Student: The target is phosphoribosyl-AMP cyclohydrolase: MTRRPSNLDPAIAARLKRDEHGLFPAVAQQYDTGEVLMVGWMDDEALHRTLTTGRCTYWSRSRQEYWVKGETSGHQQWVKSVALDCDGDTVLVKVDQIGAACHTGDRTCFDAGQLPAVVGEPPTPVGAGERQPASGTADAAP

The starting minibinder is: GLSPRQVYRRAKEYAKEILPASEGNPRVRRTHERIAMAIDSNDDAAVLEALRMAEREMRELGLL

Here is the predicted structure of the unmutated complex.
């Protein structure tokens, strides 16, 4: 199976885990506020361009071509930092997002998509106001 | 129907075509903004919808 050509540093390429199409997700996060703006797809060359041009670049699965975020609208993503997750199967790009990241006009692609989730809470700690003197129990066997 | 690449190309050409009129007409400016944002989303359905809406709007304005 032949991947698309790329100038990505081989040392970085060796750390990546890709899907069957040679792709991995890239999470775009606003560098100062921490909000997650969107998720796009990259291959090795999209990552190379993101690392080397200062412009966040993705791979379009439906168009089969690279695209630079914001080229038409002016709502550009200027790269501030790039990191792999611990497994190497996801990229985090911290960006300065100009304007709205979403075609809806929303700042993020998640702003309008709230789902009804049961809010989880941690259990109340047991014995928070109690003290137990030393236990008389013998040590457990292995 | 048109492929995703053909829709994208059509939308980009249309956005470029109407851009000069956008400076003097707020409706054209909003139309251009909507189609440009859809193009930059890589959402094929959003691009097609924005293109159809732009074509309707320009026809209503007599700018076909």
């Amino acid at each position: 199976m032949t991947r698309r050509p790329s100038n990505l540093d081989p040392a970085i390429a060796a750390r990546l885990k890709r899907d069957e199409h040679g792709l991995f997700p890239a999470v775009a996060q606003q560098y100062d506020t921490g909000e997650v703006l969107m998720v796009g797809w990259m291959d090795d060359e999209a990552l190379h361009r993101t690392l080397t041009t200062g412009r966040c670049t993705y791979w379009s699965r439906s168009r089969q071509e690279y695209w630079v975020k914001g080229e038409t609208s002016g709502h550009q993503q200027w790269v501030k930092s790039v990191a792999l997750d611990c497994d190497g199967d996801t990229v985090l790009v911290k960006v300065d997002q100009i304007g709205a990241a979403c075609h809806t006009g929303d700042r993020t692609c998640f702003d309008a998509g709230q789902l009804p989730a049961v809010v989880g809470e941690p259990p109340t700690p047991v014995g928070a106001g109690e003290r137990q003197p030393a236990s008389g129990t013998a040590d457990a066997a292995p | 129907g048109l492929s995703p690449r053909q829709v994208y190309r059509r939308a980009k050409e249309y956005a470029k075509e109407i851009l000069p009129a956008s400076e003097g007409n707020p409706r054209v400016r909003r139309t251009h903004e909507r189609i440009a944002m859809a193009i930059d989303s890589n959402d094929d359905a959003a691009v097609l919808e924005a293109l159809r809406m732009a074509e309707r709007e320009m026809r209503e304005l007599g700018l076909l």

Tutor: All structures and binding effects here are computed, not measured.

Student: What does Y8L+K12L+D40F do to the binder?

Tutor: It is expected to hurt badly. Binder D40 originally hydrogen-bonds to the backbone of target T72 and S73, and to the S73 side chain. Phenylalanine has no polar group to do that, a likely cause, but the mutant cannot be placed reliably and three residues change together.

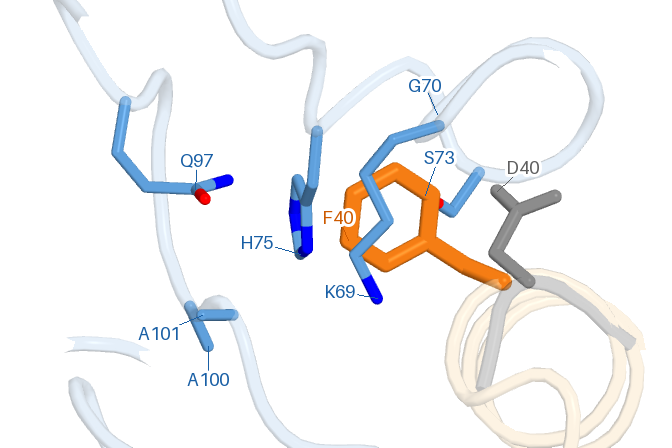
D40F is overlaid on the earlier pose near target K69, G70 and S73, with the old side chain gray, the new one orange and target residues blue. Throughout, dashed lines are the polar contacts of just the one model drawn; some don't hold up in repeat predictions, and the text doesn't count them.

Student: And A36V+D40P+N42S?

Tutor: The modelled interaction gets far weaker, with no dependable binding geometry. Proline removes the D40 carboxylate and constrains the binder's loop, while serine may be too short to keep N42's contacts with target S60 and W67.

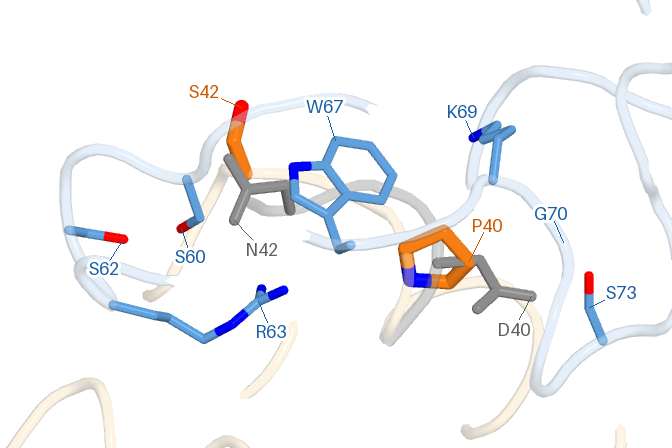
D40P+N42S is overlaid on the earlier pose near target S60, W67 and S73.

Student: What about P4E+M37W?

Tutor: This is expected to be a much weaker binder. Binder P4 rests against target S62, and M37 against target H75, H103 and G105. Tryptophan may be too bulky there, though the mutant's placement is too uncertain to tell.

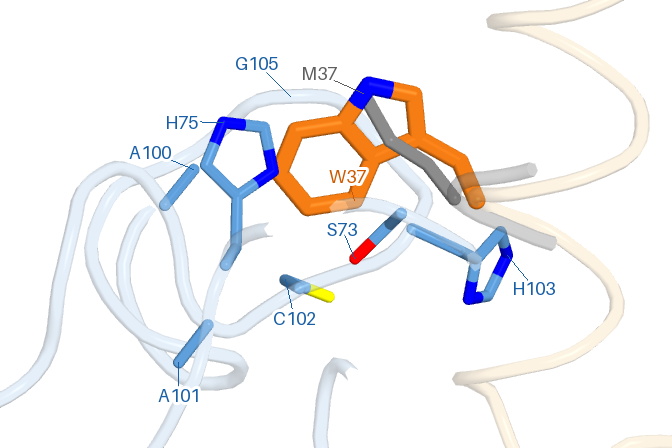
M37W is shown with target H75, H103 and G105.

Student: How does N42D+D43N fare?

Tutor: It is predicted to stabilize the complex, and becomes the running best. Binder D42 keeps the hydrogen bond to target S60 and the contact with W67. N43 now lies against target H103 and hydrogen-bonds to it, where D43 only grazed it. An amide can both donate and accept hydrogen bonds, which may suit histidine, but neither swap is tested alone.

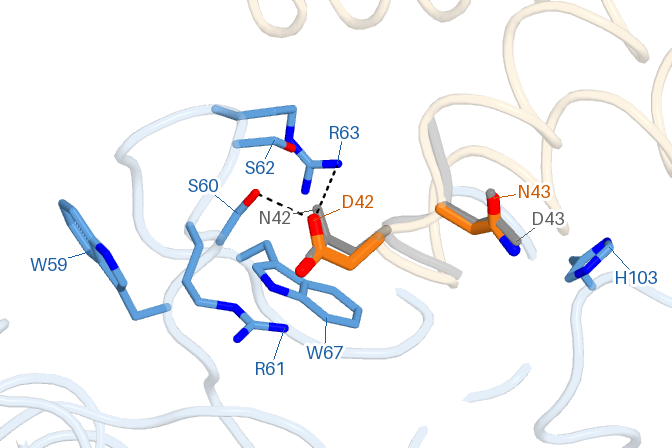
N42D+D43N is shown with target S60, W67 and H103.

Student: From there, what does K12N+N43T do?

Tutor: It is expected to hurt. Binder position 12 only brushes target T72 with either residue. T43 loses the hydrogen bond and close contact with target H103, perhaps because threonine has less reach.

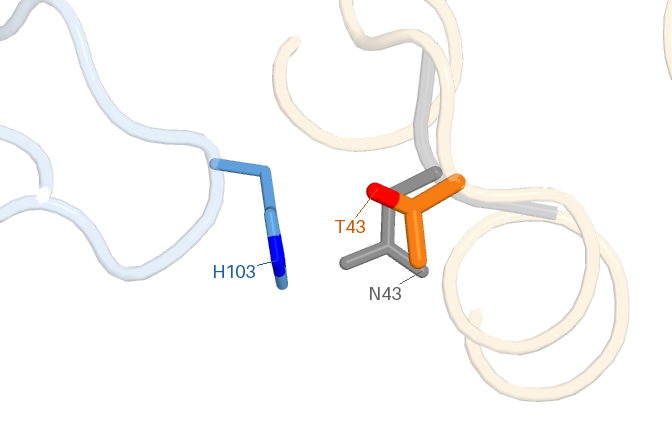
N43T is shown beside target H103.

Student: And P4E+A36Q?

Tutor: The modelled interaction gets weaker. Binder E4 gives up most of proline's contact with target S62 and R63. Q36 gains a backbone hydrogen bond to target T72 but leaves S73. Binder R5 also loses its bonds to the target backbone, and new bonds from binder I39 and D40 apparently do not compensate.

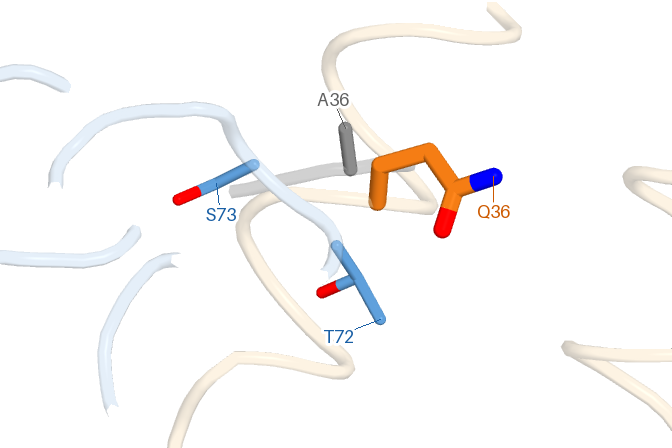
A36Q is shown with target T72 and S73.

Student: What happens with Y8F+M37L?

Tutor: Predicted binding is about the same, so the running best stays. Binder F8 lies against target R63 as tyrosine did, suggesting the hydroxyl is dispensable. L37 keeps target H75 and H103 while trading G105 for S73.

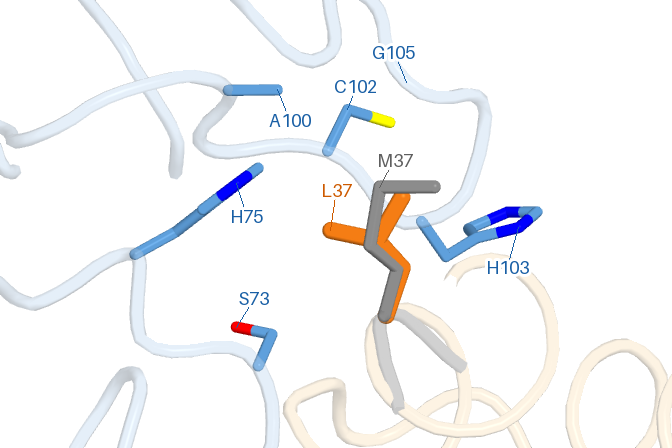
M37L is shown with target S73, H75, H103 and G105.

Student: How about R5K+D42P?

Tutor: That pair is predicted to destabilize the complex. Binder R5 hydrogen-bonds to the backbone of target R63 and Q64 and forms a salt bridge with E65, whereas lysine merely leans on R63. P42 keeps target W67 but loses the bond to S60. Either loss could matter.

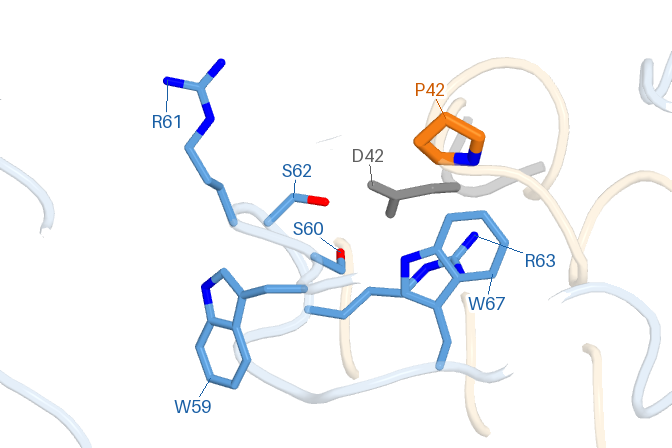
D42P is shown with target S60 and W67.

Student: And D40L+N43H?

Tutor: It is expected to be a far weaker binder, and no trustworthy arrangement emerges. Leucine resembles aspartate in shape but cannot make its side-chain hydrogen bonds, which suggests the target's T72 and S73 need a polar partner. Changing binder N43, beside target H103, may add to the damage.

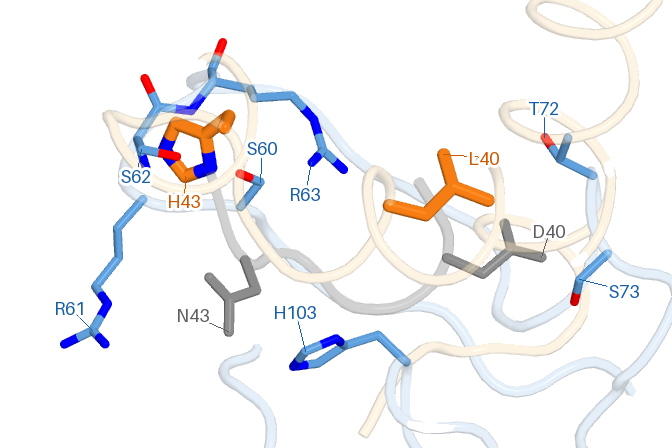
D40L+N43H is overlaid on the earlier pose near target T72, S73 and H103.

Student: What does P4V+Y8T+K12R give?

Tutor: The modelled interaction holds about level, and the swaps are not kept. Binder V4 still meets target S62, and T8 still meets R63. Binder R12 gains a salt bridge with target E65 but approaches the positive R63, so attraction and repulsion may cancel.

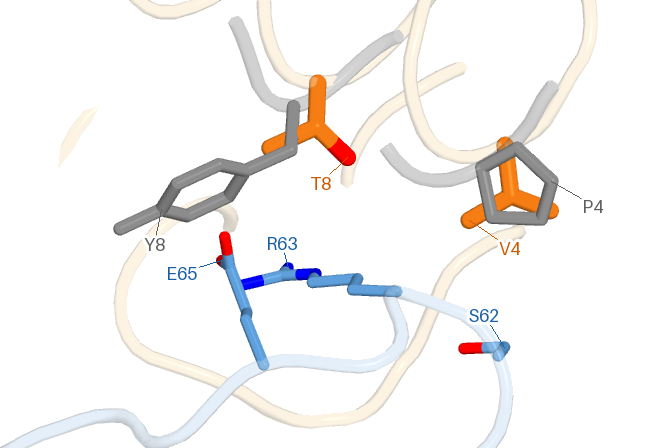
P4V+Y8T is shown with target S62, R63 and E65.

Student: What about D44R alone?

Tutor: It is expected to hurt. Binder D44, in the third helix, hydrogen-bonds to target S62, which arginine hardly contacts. Binder I39 and D42 gain hydrogen bonds, yet a short acceptor still seems to suit this spot better than a long, positive side chain.

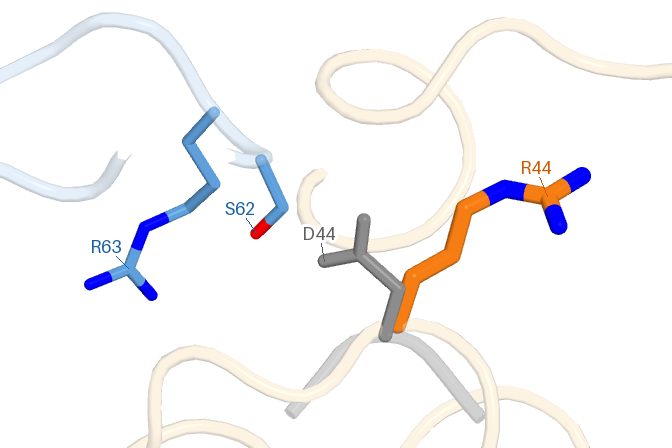
D44R is shown with target S62 and R63.

Student: And R5E+M37H?

Tutor: This is predicted to destabilize the complex greatly. Binder E5 loses arginine's hydrogen bonds and its salt bridge to target E65, whose charge it now shares. H37 keeps target H75 and H103 but loses G105. Binder D40 also shifts from target T72 toward K69 and G70, so the disturbance spreads beyond the swaps.

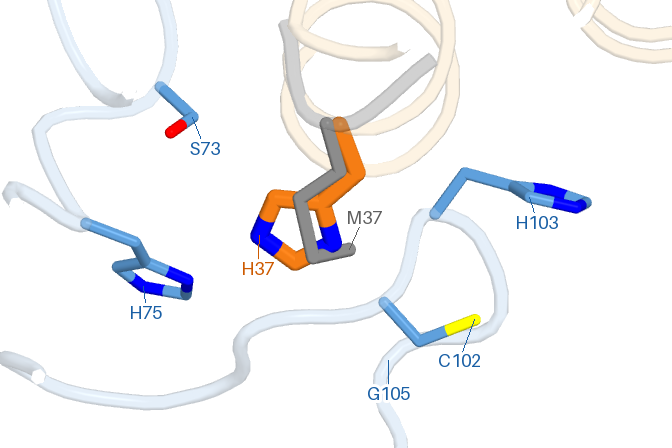
M37H is shown with target H75, H103 and G105.

Student: How does R5I+Y8H+S41N do?

Tutor: Expected binding hardly changes, so the running best stands. Binder I5 replaces arginine's polar bonds with simple contact against target R63 and E65, and H8 stays on R63. N41 adds a hydrogen bond to target K69 and contact with C102, while binder N43 loses its bond to H103. Gains may offset losses.

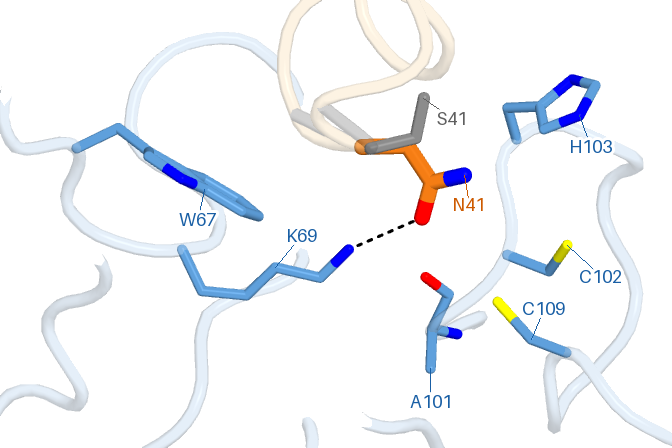
S41N is shown with target K69, C102 and H103.

Student: What does R9E do?

Tutor: It is expected to help, and is carried forward. Neither residue at this position in the binder's first helix makes a lasting target contact, and binder N43 loses its hydrogen bond to target H103. The contacts do not explain the gain.

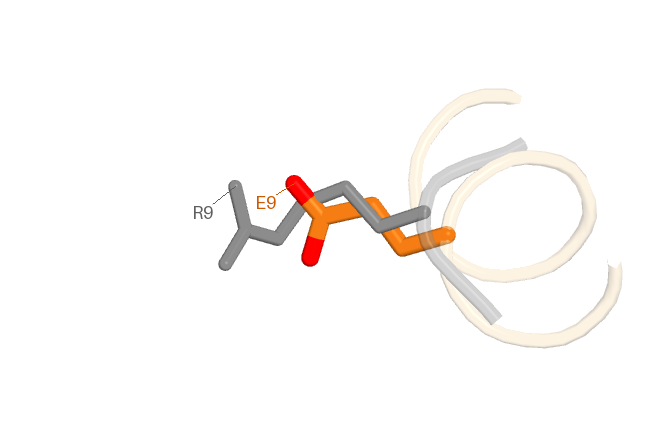
R9E is shown with no target residue near enough to draw.

Student: And M37R+A38M+D40S?

Tutor: The modelled interaction gets much weaker, leaving the binder's position unresolved. Serine probably cannot reproduce D40's bonds to target T72 and S73, and arginine brings charge to where M37 nestled against the target's histidines. Binder A38 had only marginal contact with target H103.

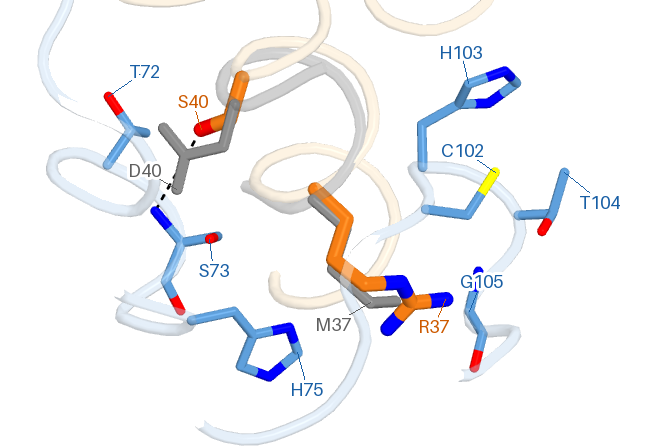
M37R+D40S is shown with target T72, S73, H75 and H103.

Student: What about Q6E+M37I+A38R?

Tutor: It is expected to hurt severely, with no reliable complex to inspect. Of these binder positions, only 37 had substantial target contact. Isoleucine branches close to the backbone and may fit worse than methionine or leucine, although that swap is not isolated.

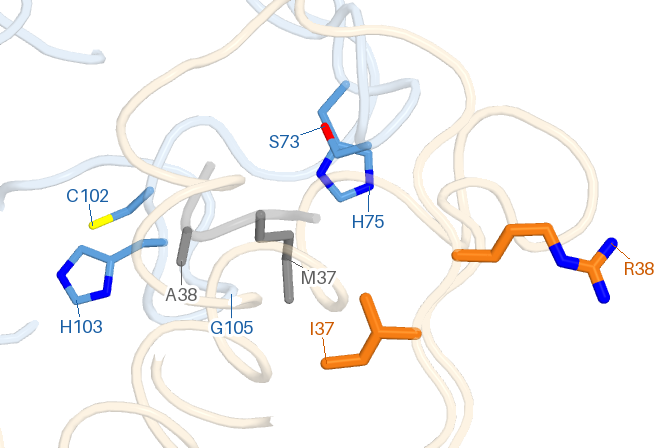
M37I+A38R is overlaid on the earlier pose near target H75, H103 and G105.

Student: How does H32F+A38R+A45E fare?

Tutor: It is expected to be a stronger binder, and becomes the running best. Binder F32 newly skims target T72, R38 touches H103 as faintly as alanine did, and position 45 stays off the interface. Elsewhere, binder N43 regains its bond to target H103 and R5 settles against R63, while D42 loses a salt bridge to R63. The benefit may be indirect, and no single swap can claim it. It does suggest that A38R alone was not the previous mutant's problem.

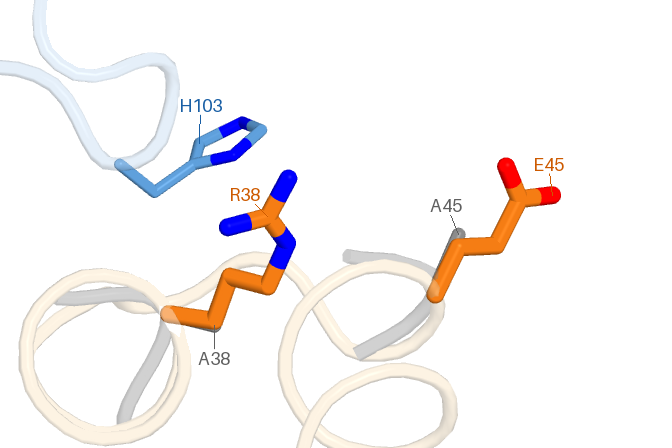
A38R+A45E is shown with target H103.

Student: And E9Y+R38D+A46H?

Tutor: It is predicted to destabilize the complex. Binder Y9 hydrogen-bonds to target E65, where E9 had come near a like charge, and D38 and H46 both bond to target H103. However, binder R5 loses its snug fit against target R63 and E65, and S41 loses a backbone bond to R63. Those losses may outweigh the new bonds, though the contacts do not settle it.

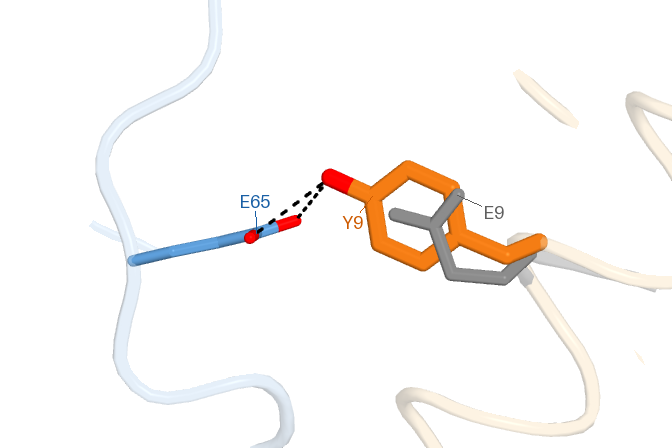
E9Y is shown beside target E65.

Student: Which design is best overall?

Tutor: The one carrying R9E+H32F+A38R+N42D+D43N+A45E, which is expected to be a far stronger binder than the start and has a confidently modelled interface: GLSPRQVYERAKEYAKEILPASEGNPRVRRTFERIAMRIDSDNDEAVLEALRMAEREMRELGLL

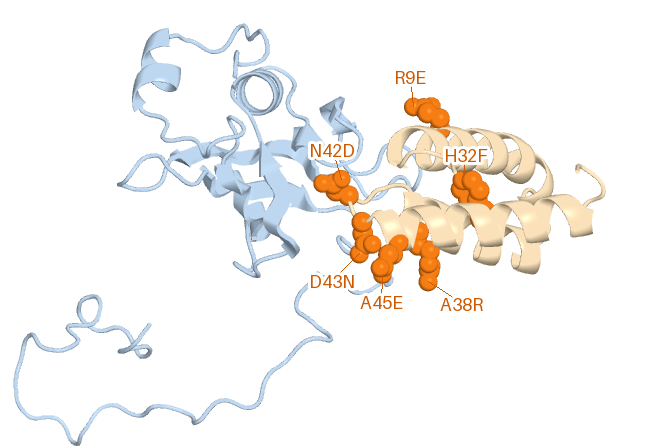
The final complex is shown with the target pale blue, the binder pale orange and side chains that differ from the start as orange spheres.

Student: So what does this target want from a binder?

Tutor: The predictions favor a binder loop of short polar residues: D40 bonding to target T72 and S73, D42 against target S60 and W67, and N43 beside target H103, followed by D44 bonding to target S62. In the binder's second helix, they favor a small residue at 36 and methionine or leucine at 37, against target H75 and H103. In its first helix, R5 suits target R63 through E65, though isoleucine is tolerated alongside other swaps, and position 8 accepts several side chains. The retained E9, F32, R38 and E45 show that residues with little contact deserve attention too.

The predictions argue against replacing binder D40, since every mutant that does so fares far worse, and against arginine at 44. They also disfavor mutants with tryptophan, histidine, arginine or isoleucine at 37, glutamate at 4 or 5, or proline at 42. Apart from D44R, these warnings all rest on combined swaps.